Q: The target is a histidine kinase from the Bacteroidota/Chlorobiota group, possibly just one domain of it, and the binder is a nanobody. Which surface of the target does the binder cover?
Target sequence: MTEFEEFETEDDLHEAVSSVYHDLNNPLSIIAGNAQFLLELSQEKDLDEQFASSAQDIQEASQRMSESLQRLTRLKDHLEDQQ
Starting nanobody sequence: QVQLVESGGGLVQPGGRLRLSCAASGFNFRGAIMQWYRQSPGTERELVAAIAPLAGLTDYGDSVKGRFTISRDNAKTTVYLEMNSLKPEDTATYYCSANTFGVDYWGRGTQVTVSS

This is the structural model for those sequences.
């Protein structure tokens, strides 16, 4: 992407990716933690299966998002190290 | 480095009250499940109270429900256990625990002794 190749420094890009990572990962951790809590509570209290199933779906989705964020940041760091 | 540091334990008479604190650092406190466990000699560790991220849902062990209250202060990254109407069977080492993204962390514990 030509307009992005004109960045002044790799440090500016690294800081931007790091900022986006934190902006996404912080709310994601809250989502994942609440989903895990609901799952454990639903099993402990023998709640309707639908509560556990819904909490587990949210937990799995949040885990996939977290893994994707980590892969993106690792790829970014790797490419900068190969300059 | 994750740190969980409990305080507020001590010796108290039956019917008394105590407030435990757990100062947390080194992880995303706002996104963590925070918990209190306890263990007496010769027993397995048991859940006392748990609180979901932010100011979420709470859960209590049956033996403490109605007497103990868990709360959290996200700005101070601290979780509390308010213990009222204490009984000799509440005597134990109390542990602060955090779970974030499925990983458990444990404090060193604080001793609570309820004796006349």
């Amino acid at each position: 992407m030509t307009e992005f190749e004109e960045f002044e420094t790799e440090d500016d890009l690294h800081e931007a990716v790091s900022s986006v990572y934190h902006d996404l990962n912080n709310p994601l951790s809250i989502i994942a933690g609440n989903a895990q809590f609901l799952l454990e509570l639903s099993q402990e209290k023998d709640l309707d299966e639908q509560f556990a199933s819904s909490a587990q779906d949210i937990q799995e989705a949040s885990q996939r998002m977290s893994e994707s964020l980590q892969r993106l940041t690792r790829l970014k760091d790797h490419l900068e190290d190969q300059q | 480095q994750v740190q969980l540091v409990e305080s507020g334990g001590g010796l108290v008479q039956p019917g008394g009250r105590l407030r435990l604190s757990c100062a947390a650092s080194g992880f995303n406190f706002r996104g963590a499940i925070m918990q209190w466990y306890r263990q007496s000699p010769g027993t397995e560790r048991e859940l006392v109270a748990a609180i979901a991220p932010l100011a979420g849902l709470t859960d209590y062990g049956d033996s403490v429900k109605g007497r103990f209250t868990i709360s959290r202060d996200n700005a101070k990254t601290t979780v509390y256990l308010e213990m009222n109407s204490l009984k000799p069977e509440d005597t134990a080492t109390y542990y602060c625990s955090a779970n974030t993204f499925g990983v458990d962390y444990w404090g060193r514990g604080t001793q609570v002794t309820v004796s006349s």

A: It covers a helical surface. In the starting model the contacts run from the target's Ser29 to Leu41, with Glu44 and Lys45 at one end. Ile30, Phe37 and Leu41 offer greasy patches, Asn34 and Gln36 are polar, and Glu40 and Glu44 are acidic. The nanobody's CDR1 and CDR2 cover most of this, while Phe101 in CDR3 sits against Ser29 and Ala32. Residues are numbered sequentially along each chain. Structures and outcomes alike are computed; no laboratory measurement of binding backs them.

Q: Trial 1 is I33L, in CDR1. What does the old residue do, and what does the mutation change?

A: The binder's Ile33 lies against the target's Gly33, Gln36 and Phe37. The mutation is predicted to strengthen binding, so I33L joins the template. Leu33 keeps Gln36 and Phe37 but gives up Gly33. Elsewhere, the binder's Gln35 gains a hydrogen bond to Glu40, and its Asp59 now also meets Phe37. Ile and Leu are equally greasy and similar in size, so the gain probably comes from side-chain shape.

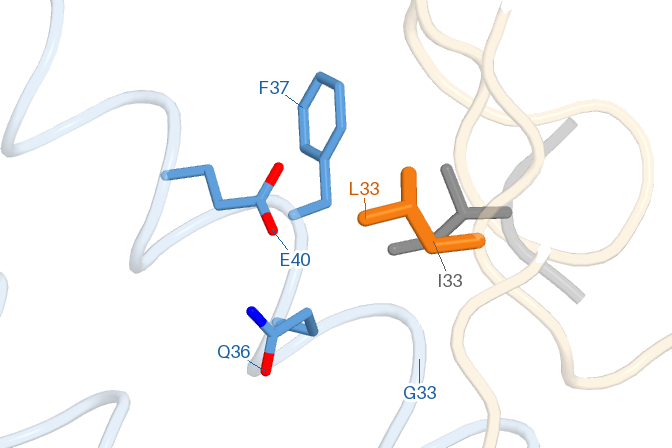
I33L in close-up, old side chain gray, new one orange, with the target's Gly33, Gln36, Phe37 and Glu40 in blue. Dashes in these pictures mark polar contacts in a single prediction; the text counts only contacts that most of the models share.

Q: Trial 2 moves to CDR2 with L54F. Does an aromatic ring suit that spot?

A: The binder's Leu54 rests on the target's Ile30. With Phe there, the modelled interaction gets weaker, and the template stays as it is. Phe54 makes only slight contact with Ile30, and the binder's Asn28 no longer lies against Ser29, though Ala50 gains Phe37. The ring may simply be too bulky to settle here.

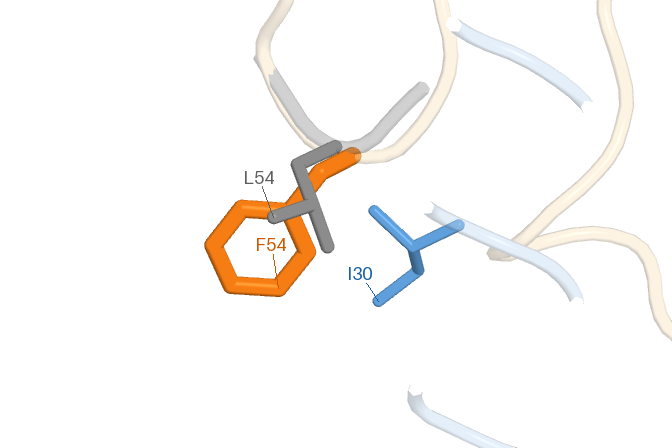
L54F in close-up, with the target's Ile30.

Q: Trial 3 combines four: Q35K + A52M + L57T + F101L. What is at stake?

A: A good deal of the interface. In the binder, Gln35 hydrogen-bonds to Glu40, Ala52 and Leu57 both lie on Phe37, and Phe101 nestles among Leu28, Ser29, Ala32 and Ser66. The combination is predicted to be severely damaging and is not carried forward. The model gives no trustworthy placement for the variant, so there are no new contacts to read, and the blame can't be divided among the four.

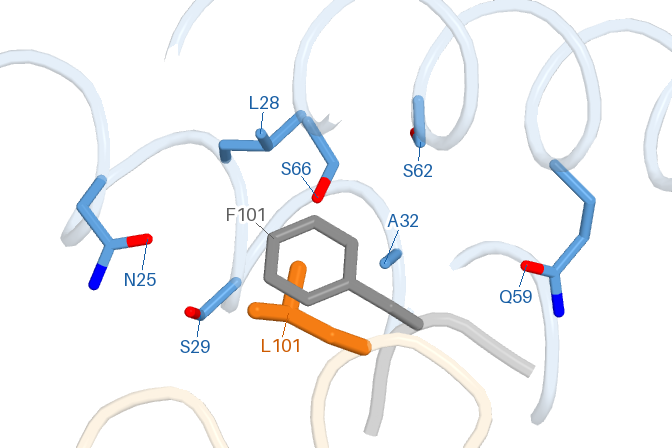
F101L in close-up, with the target's Asn25, Leu28, Ser29, Ala32, Gln59, Ser62 and Ser66.

Q: Trial 4 is T58E in CDR2, which swaps a small polar residue for an acidic one. What follows?

A: The binder's Thr58 only grazes the target's Phe37. The mutation is predicted to be tolerated, with affinity about the same, and the template is kept. Glu58 also just grazes Phe37, while the neighbouring Ala50 picks up contact with it. A side chain this marginal to the interface probably has little influence.

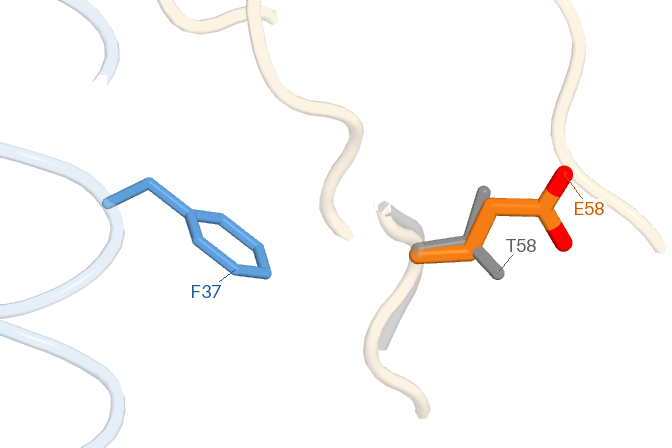
T58E in close-up, with the target's Phe37.

Q: Trial 5 is R30G + L57D + N99W + F101V, spread over all three CDRs. What do those residues touch?

A: On the binder, Arg30 skims Ile30, Leu57 covers Phe37, Asn99 meets Gln36, and Phe101 has its four neighbours from trial 3. The set is disfavored by the calculation, and the template stands. Trp99 reaches Ala32, Gly33, Gln36 and Gln59, but Val101 keeps only Ser29. The smaller Val probably fills less of that site, though four simultaneous changes leave the cause open.

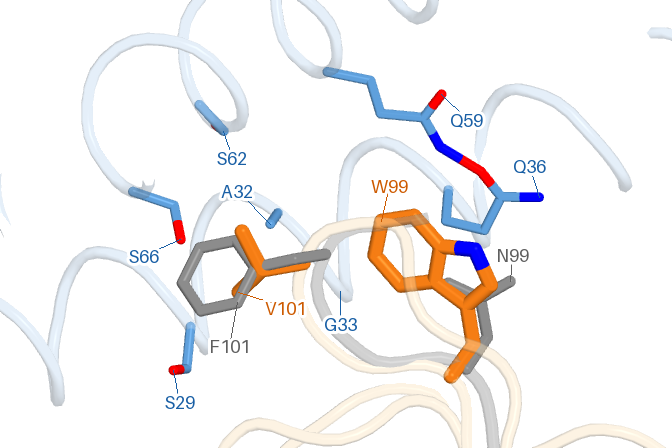
F101V and N99W in close-up, with the target's Ser29, Ala32, Gly33, Gln36, Gln59, Ser62 and Ser66.

Q: Trial 6 is G102Q in CDR3. Could a longer polar side chain find a partner?

A: The binder's Gly102 lightly brushes Gln36 and Gln59 on the target. Gln102 does settle against Gln59, and Asp59 of the binder gains a salt bridge with Lys45, yet the mutation is expected to reduce affinity and is dropped. Asn28 loses its contact with Ser29, but on balance the contacts do not explain the result.

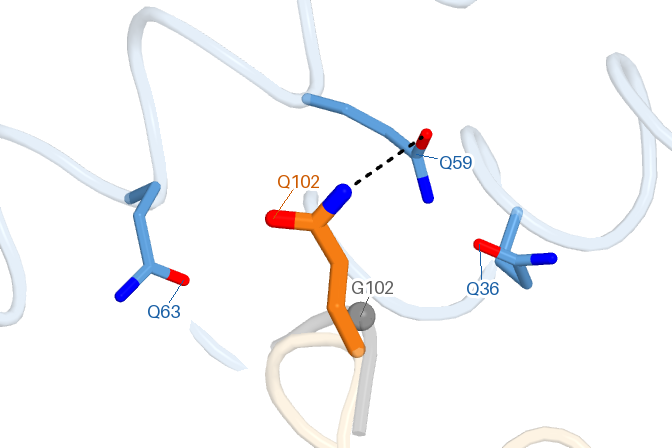
G102Q in close-up, with the target's Gln36, Gln59 and Gln63.

Q: Trial 7 is R30F + A50P + A52L + L54V. How much of the contact surface does that alter?

A: Mostly the CDR2 side. The binder's Ala52 sits on Phe37 and Leu54 on Ile30, while Arg30 and Ala50 have only light contact with Ile30 and Phe37 respectively. Binding is predicted to weaken drastically, so the template is unchanged. No reliable pose emerges, and nothing here separates the four mutations.

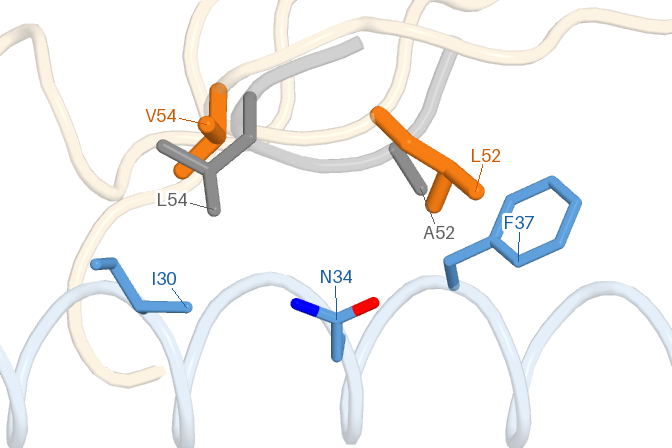
A52L and L54V in close-up, with the target's Ile30, Asn34 and Phe37.

Q: Trial 8 is N28L + L54S + T58L + D59R. What are the old residues doing?

A: The binder's Asn28 hydrogen-bonds to Asn26 and Ser29, Leu54 rests on Ile30, and Thr58 grazes Phe37. Asp59 touches Phe37 and Leu41 but sits near Glu44, a like charge. Together the mutations are predicted to be advantageous, and all four enter the template. Arg59 forms salt bridges with Glu40 and Glu44, Ser54 hydrogen-bonds to Asn34 through both side chain and backbone, and Leu28 lies against Asn25 and Ser29. Replacing a negative charge with a positive one beside two acids is a likely contributor, but the trial does not isolate it.

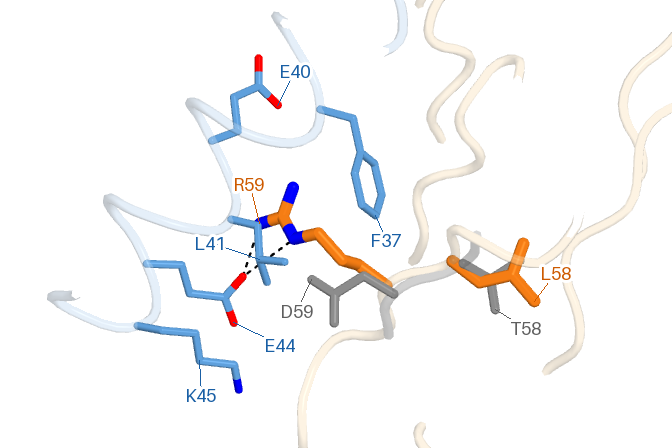
D59R and T58L in close-up, with the target's Phe37, Glu40, Leu41, Glu44 and Lys45.

Q: Trial 9 returns to CDR1 with L33A. How much does that side chain matter?

A: The binder's Leu33 covers the target's Gln36 and Phe37. Cutting it back to Ala is predicted to be badly damaging, and Leu33 stays. The variant has no dependable pose. Ala is probably too small to fill the space beside Phe37.

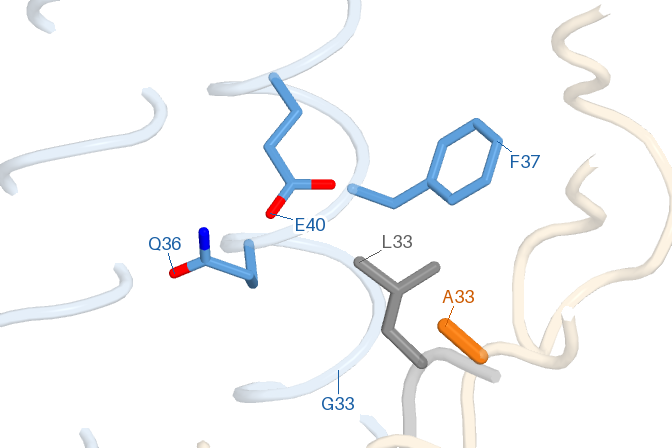
L33A in close-up, with the target's Gly33, Gln36, Phe37 and Glu40.

Q: Trial 10 is R30K + G31S + L33I + L58V, all fairly conservative. Does the interface notice?

A: In the template, the binder's Arg30 lies on Ile30, Gly31 skims Ser29, Ile30 and Gly33, Leu33 covers Gln36 and Phe37, and Leu58 grazes Phe37. The modelled interaction gets much weaker, and none of the four is kept. The new residues hold most of these contacts, and Ser31 even gains some. However, Leu28 loses Asn25 and Ser29, and Pro53 loses Ile30. Those losses fit the direction of the result, but no single mutation can be blamed.

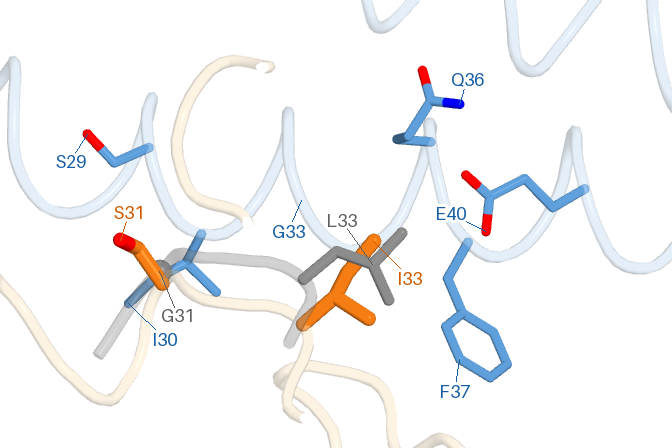
L33I and G31S in close-up, with the target's Ser29, Ile30, Gly33, Gln36, Phe37 and Glu40.

Q: Trial 11 is A50G + A52D + L57F + F101W. What do these positions contribute?

A: The binder's Ala52 and Leu57 cover Phe37, and Ala50 grazes it. Phe101 touches Asn25, Leu28, Ser29, Ala32 and Ser66, and its backbone hydrogen-bonds to Gln63. The calculation strongly disfavors the set, leaving the template alone. The pose is not reliable. A charged Asp52 facing greasy Phe37 is a plausible problem, but it is one change among four.

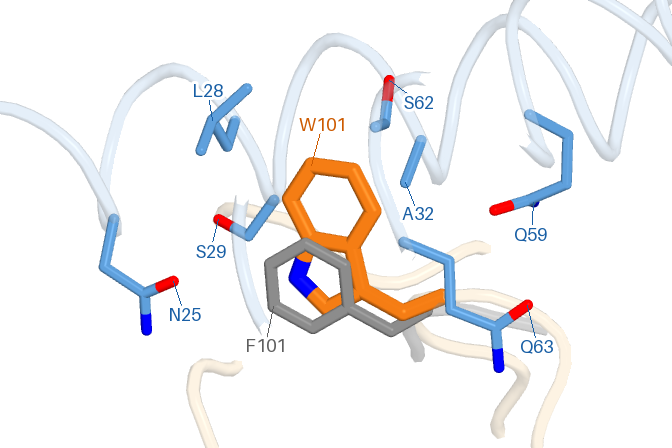
F101W, laid onto the earlier design's pose, with the target's Asn25, Leu28, Ser29, Ala32, Gln59, Ser62 and Gln63.

Q: Trial 12 is L28R + L33I + N99G + F101S. Which contacts does it put in play?

A: Four of the binder's contact points: Leu28 on Asn25 and Ser29, Leu33 on Gln36 and Phe37, Asn99 on Gln36, and Phe101 in the pocket just described. Affinity is expected to fall sharply, and the template is retained. Again the placement can't be trusted. Small, polar Ser101 could not replace the aromatic bulk of Phe, though the other three may matter as well.

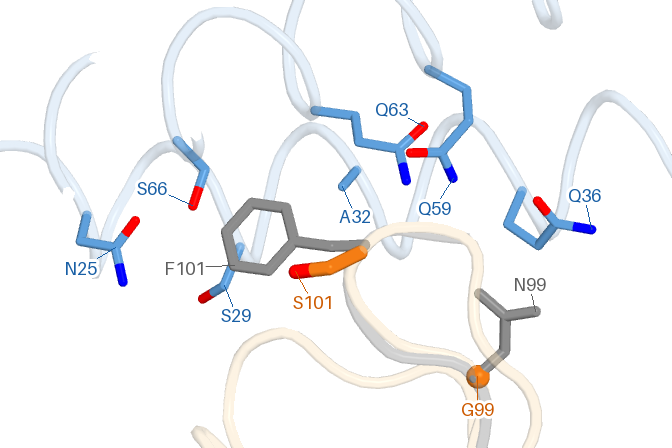
F101S and N99G, laid onto the earlier design's pose, with the target's Asn25, Ser29, Ala32, Gln36, Gln59, Gln63 and Ser66.

Q: Trial 13 is Q35W, a single mutation in CDR1. Is there anything for a Trp to reach?

A: The binder's Gln35 now has only slight contact with the target's Glu40. Trp is predicted to weaken binding, so Gln35 remains. Trp35 touches Glu40 just as slightly, so the contacts give no explanation.

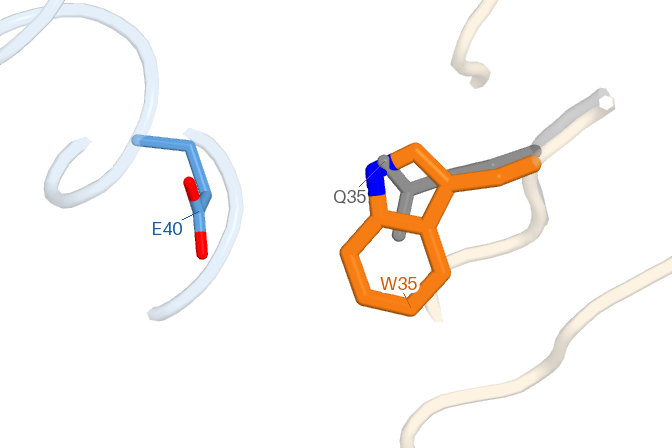
Q35W in close-up, with the target's Glu40.

Q: Trial 14 tests F101L by itself. Can a greasy but non-aromatic residue do the job in CDR3?

A: The binder's Phe101 has its five side-chain neighbours and the backbone hydrogen bond to Gln63. With Leu, the interaction is modelled as weaker, and Phe101 is kept. Leu101 holds only Ser29 and Ser66, and the Gln63 bond is gone. The flat, larger ring probably fills this site better.

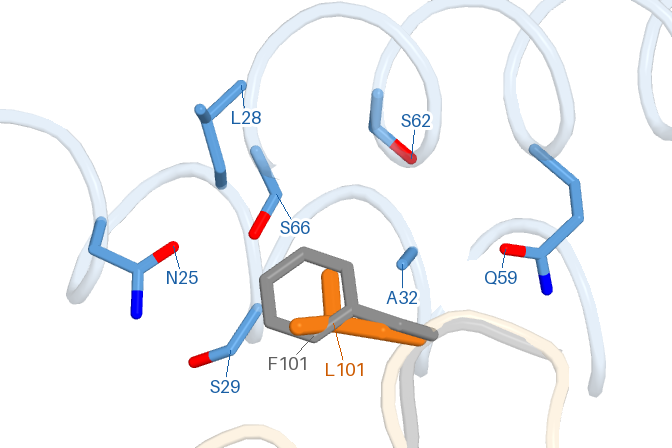
F101L in close-up, with the target's Asn25, Leu28, Ser29, Ala32, Gln59, Ser62 and Ser66.

Q: Trial 15 is S54Y in CDR2, which keeps a hydroxyl but adds a ring. How does it compare?

A: The binder's Ser54 hydrogen-bonds to the target's Asn34 through side chain and backbone. Tyr is predicted to be damaging here, and Ser54 stays. Both bonds vanish, Tyr54 merely skims Ile30, and Arg30 loses its contact with Ile30. As with Phe in trial 2, bulk is the likely difficulty.

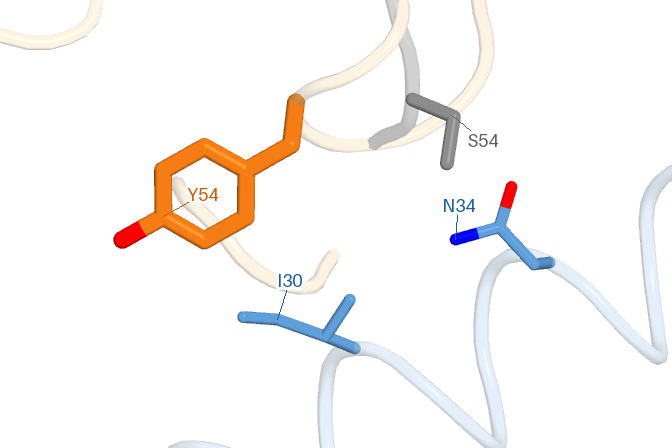
S54Y in close-up, with the target's Ile30 and Asn34.

Q: Trial 16 is L33F. Would a bigger greasy group cover Phe37 better?

A: The binder's Leu33 touches Gln36 and Phe37. Phe33 touches more, adding Gly33 and Glu40, yet binding is predicted to be far weaker, and the template keeps Leu33. Phe101 loses its backbone hydrogen bond to Gln63. The ring is probably too large for this space, so more contact is not automatically better.

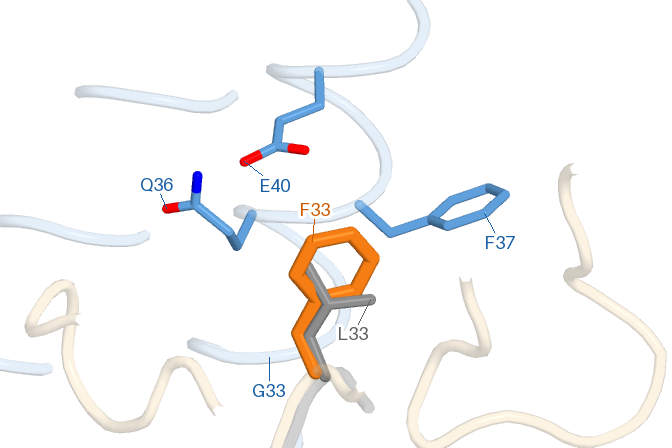
L33F in close-up, with the target's Gly33, Gln36, Phe37 and Glu40.

Q: Trial 17 is G31S + L33V + S54V + R59G. What does the template have at those positions?

A: The binder's Gly31 skims Ser29, Ile30 and Gly33, Leu33 covers Gln36 and Phe37, and Ser54 bonds to Asn34. Arg59 touches Phe37 and Leu41 and pairs with Glu40 and Glu44. The combination is predicted to be highly damaging and is rejected. It has no reliable pose. Losing Arg59's charge would remove both salt bridges, but its share of the damage is unknown.

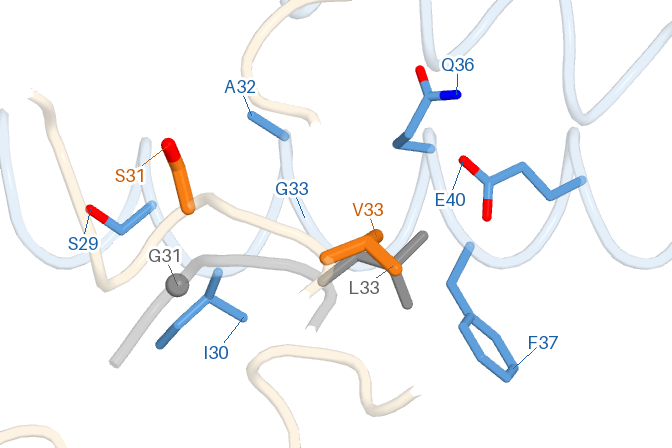
L33V and G31S in close-up, with the target's Ser29, Ile30, Ala32, Gly33, Gln36, Phe37 and Glu40.

Q: Which design stands at the end?

A: The template from trial 8, carrying I33L + N28L + L54S + T58L + D59R. It is predicted to bind much more strongly than the start, with moderate confidence in its modelled interface.
Final nanobody sequence: QVQLVESGGGLVQPGGRLRLSCAASGFLFRGALMQWYRQSPGTERELVAAIAPSAGLLRYGDSVKGRFTISRDNAKTTVYLEMNSLKPEDTATYYCSANTFGVDYWGRGTQVTVSS

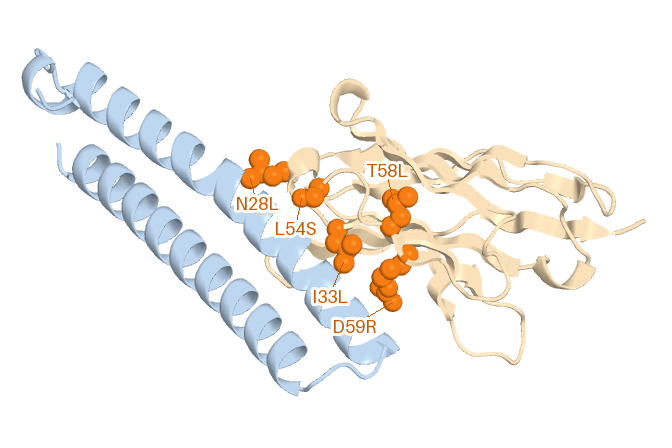
The whole final complex, target pale blue and binder pale orange, with the side chains that differ from the start as orange spheres.

Q: So what does this target want from a binder?

A: The predictions favor a mid-sized greasy residue at binder position 33, against Gln36 and Phe37. Leu is preferred to Ile, and Ala and Phe each fail badly alone. At 101 they favor Phe: Leu alone is weaker, while Val, Ser and Trp appear only in unsuccessful groups. At 54, small, polar Ser can bond to Asn34, and bulky Phe and Tyr are best avoided.

At 59, a positive charge suits Glu40 and Glu44, and Leu at 28 offers contact with Asn25 and Ser29. Both arrived together with Ser54 and Leu58, so their separate worth is unproven. Ala52 and Leu57 cover Phe37, Pro53 reaches Ile30, Gly33 and Asn34, and Asn99 meets Gln36. Keeping them is the cautious choice, since changes at 52, 57 and 99 were tried only in groups that did worse, and 53 was never changed. Gln35 and Gly102 are also better left alone, for reasons the contacts do not show. Position 58 looks more forgiving, at least of Glu.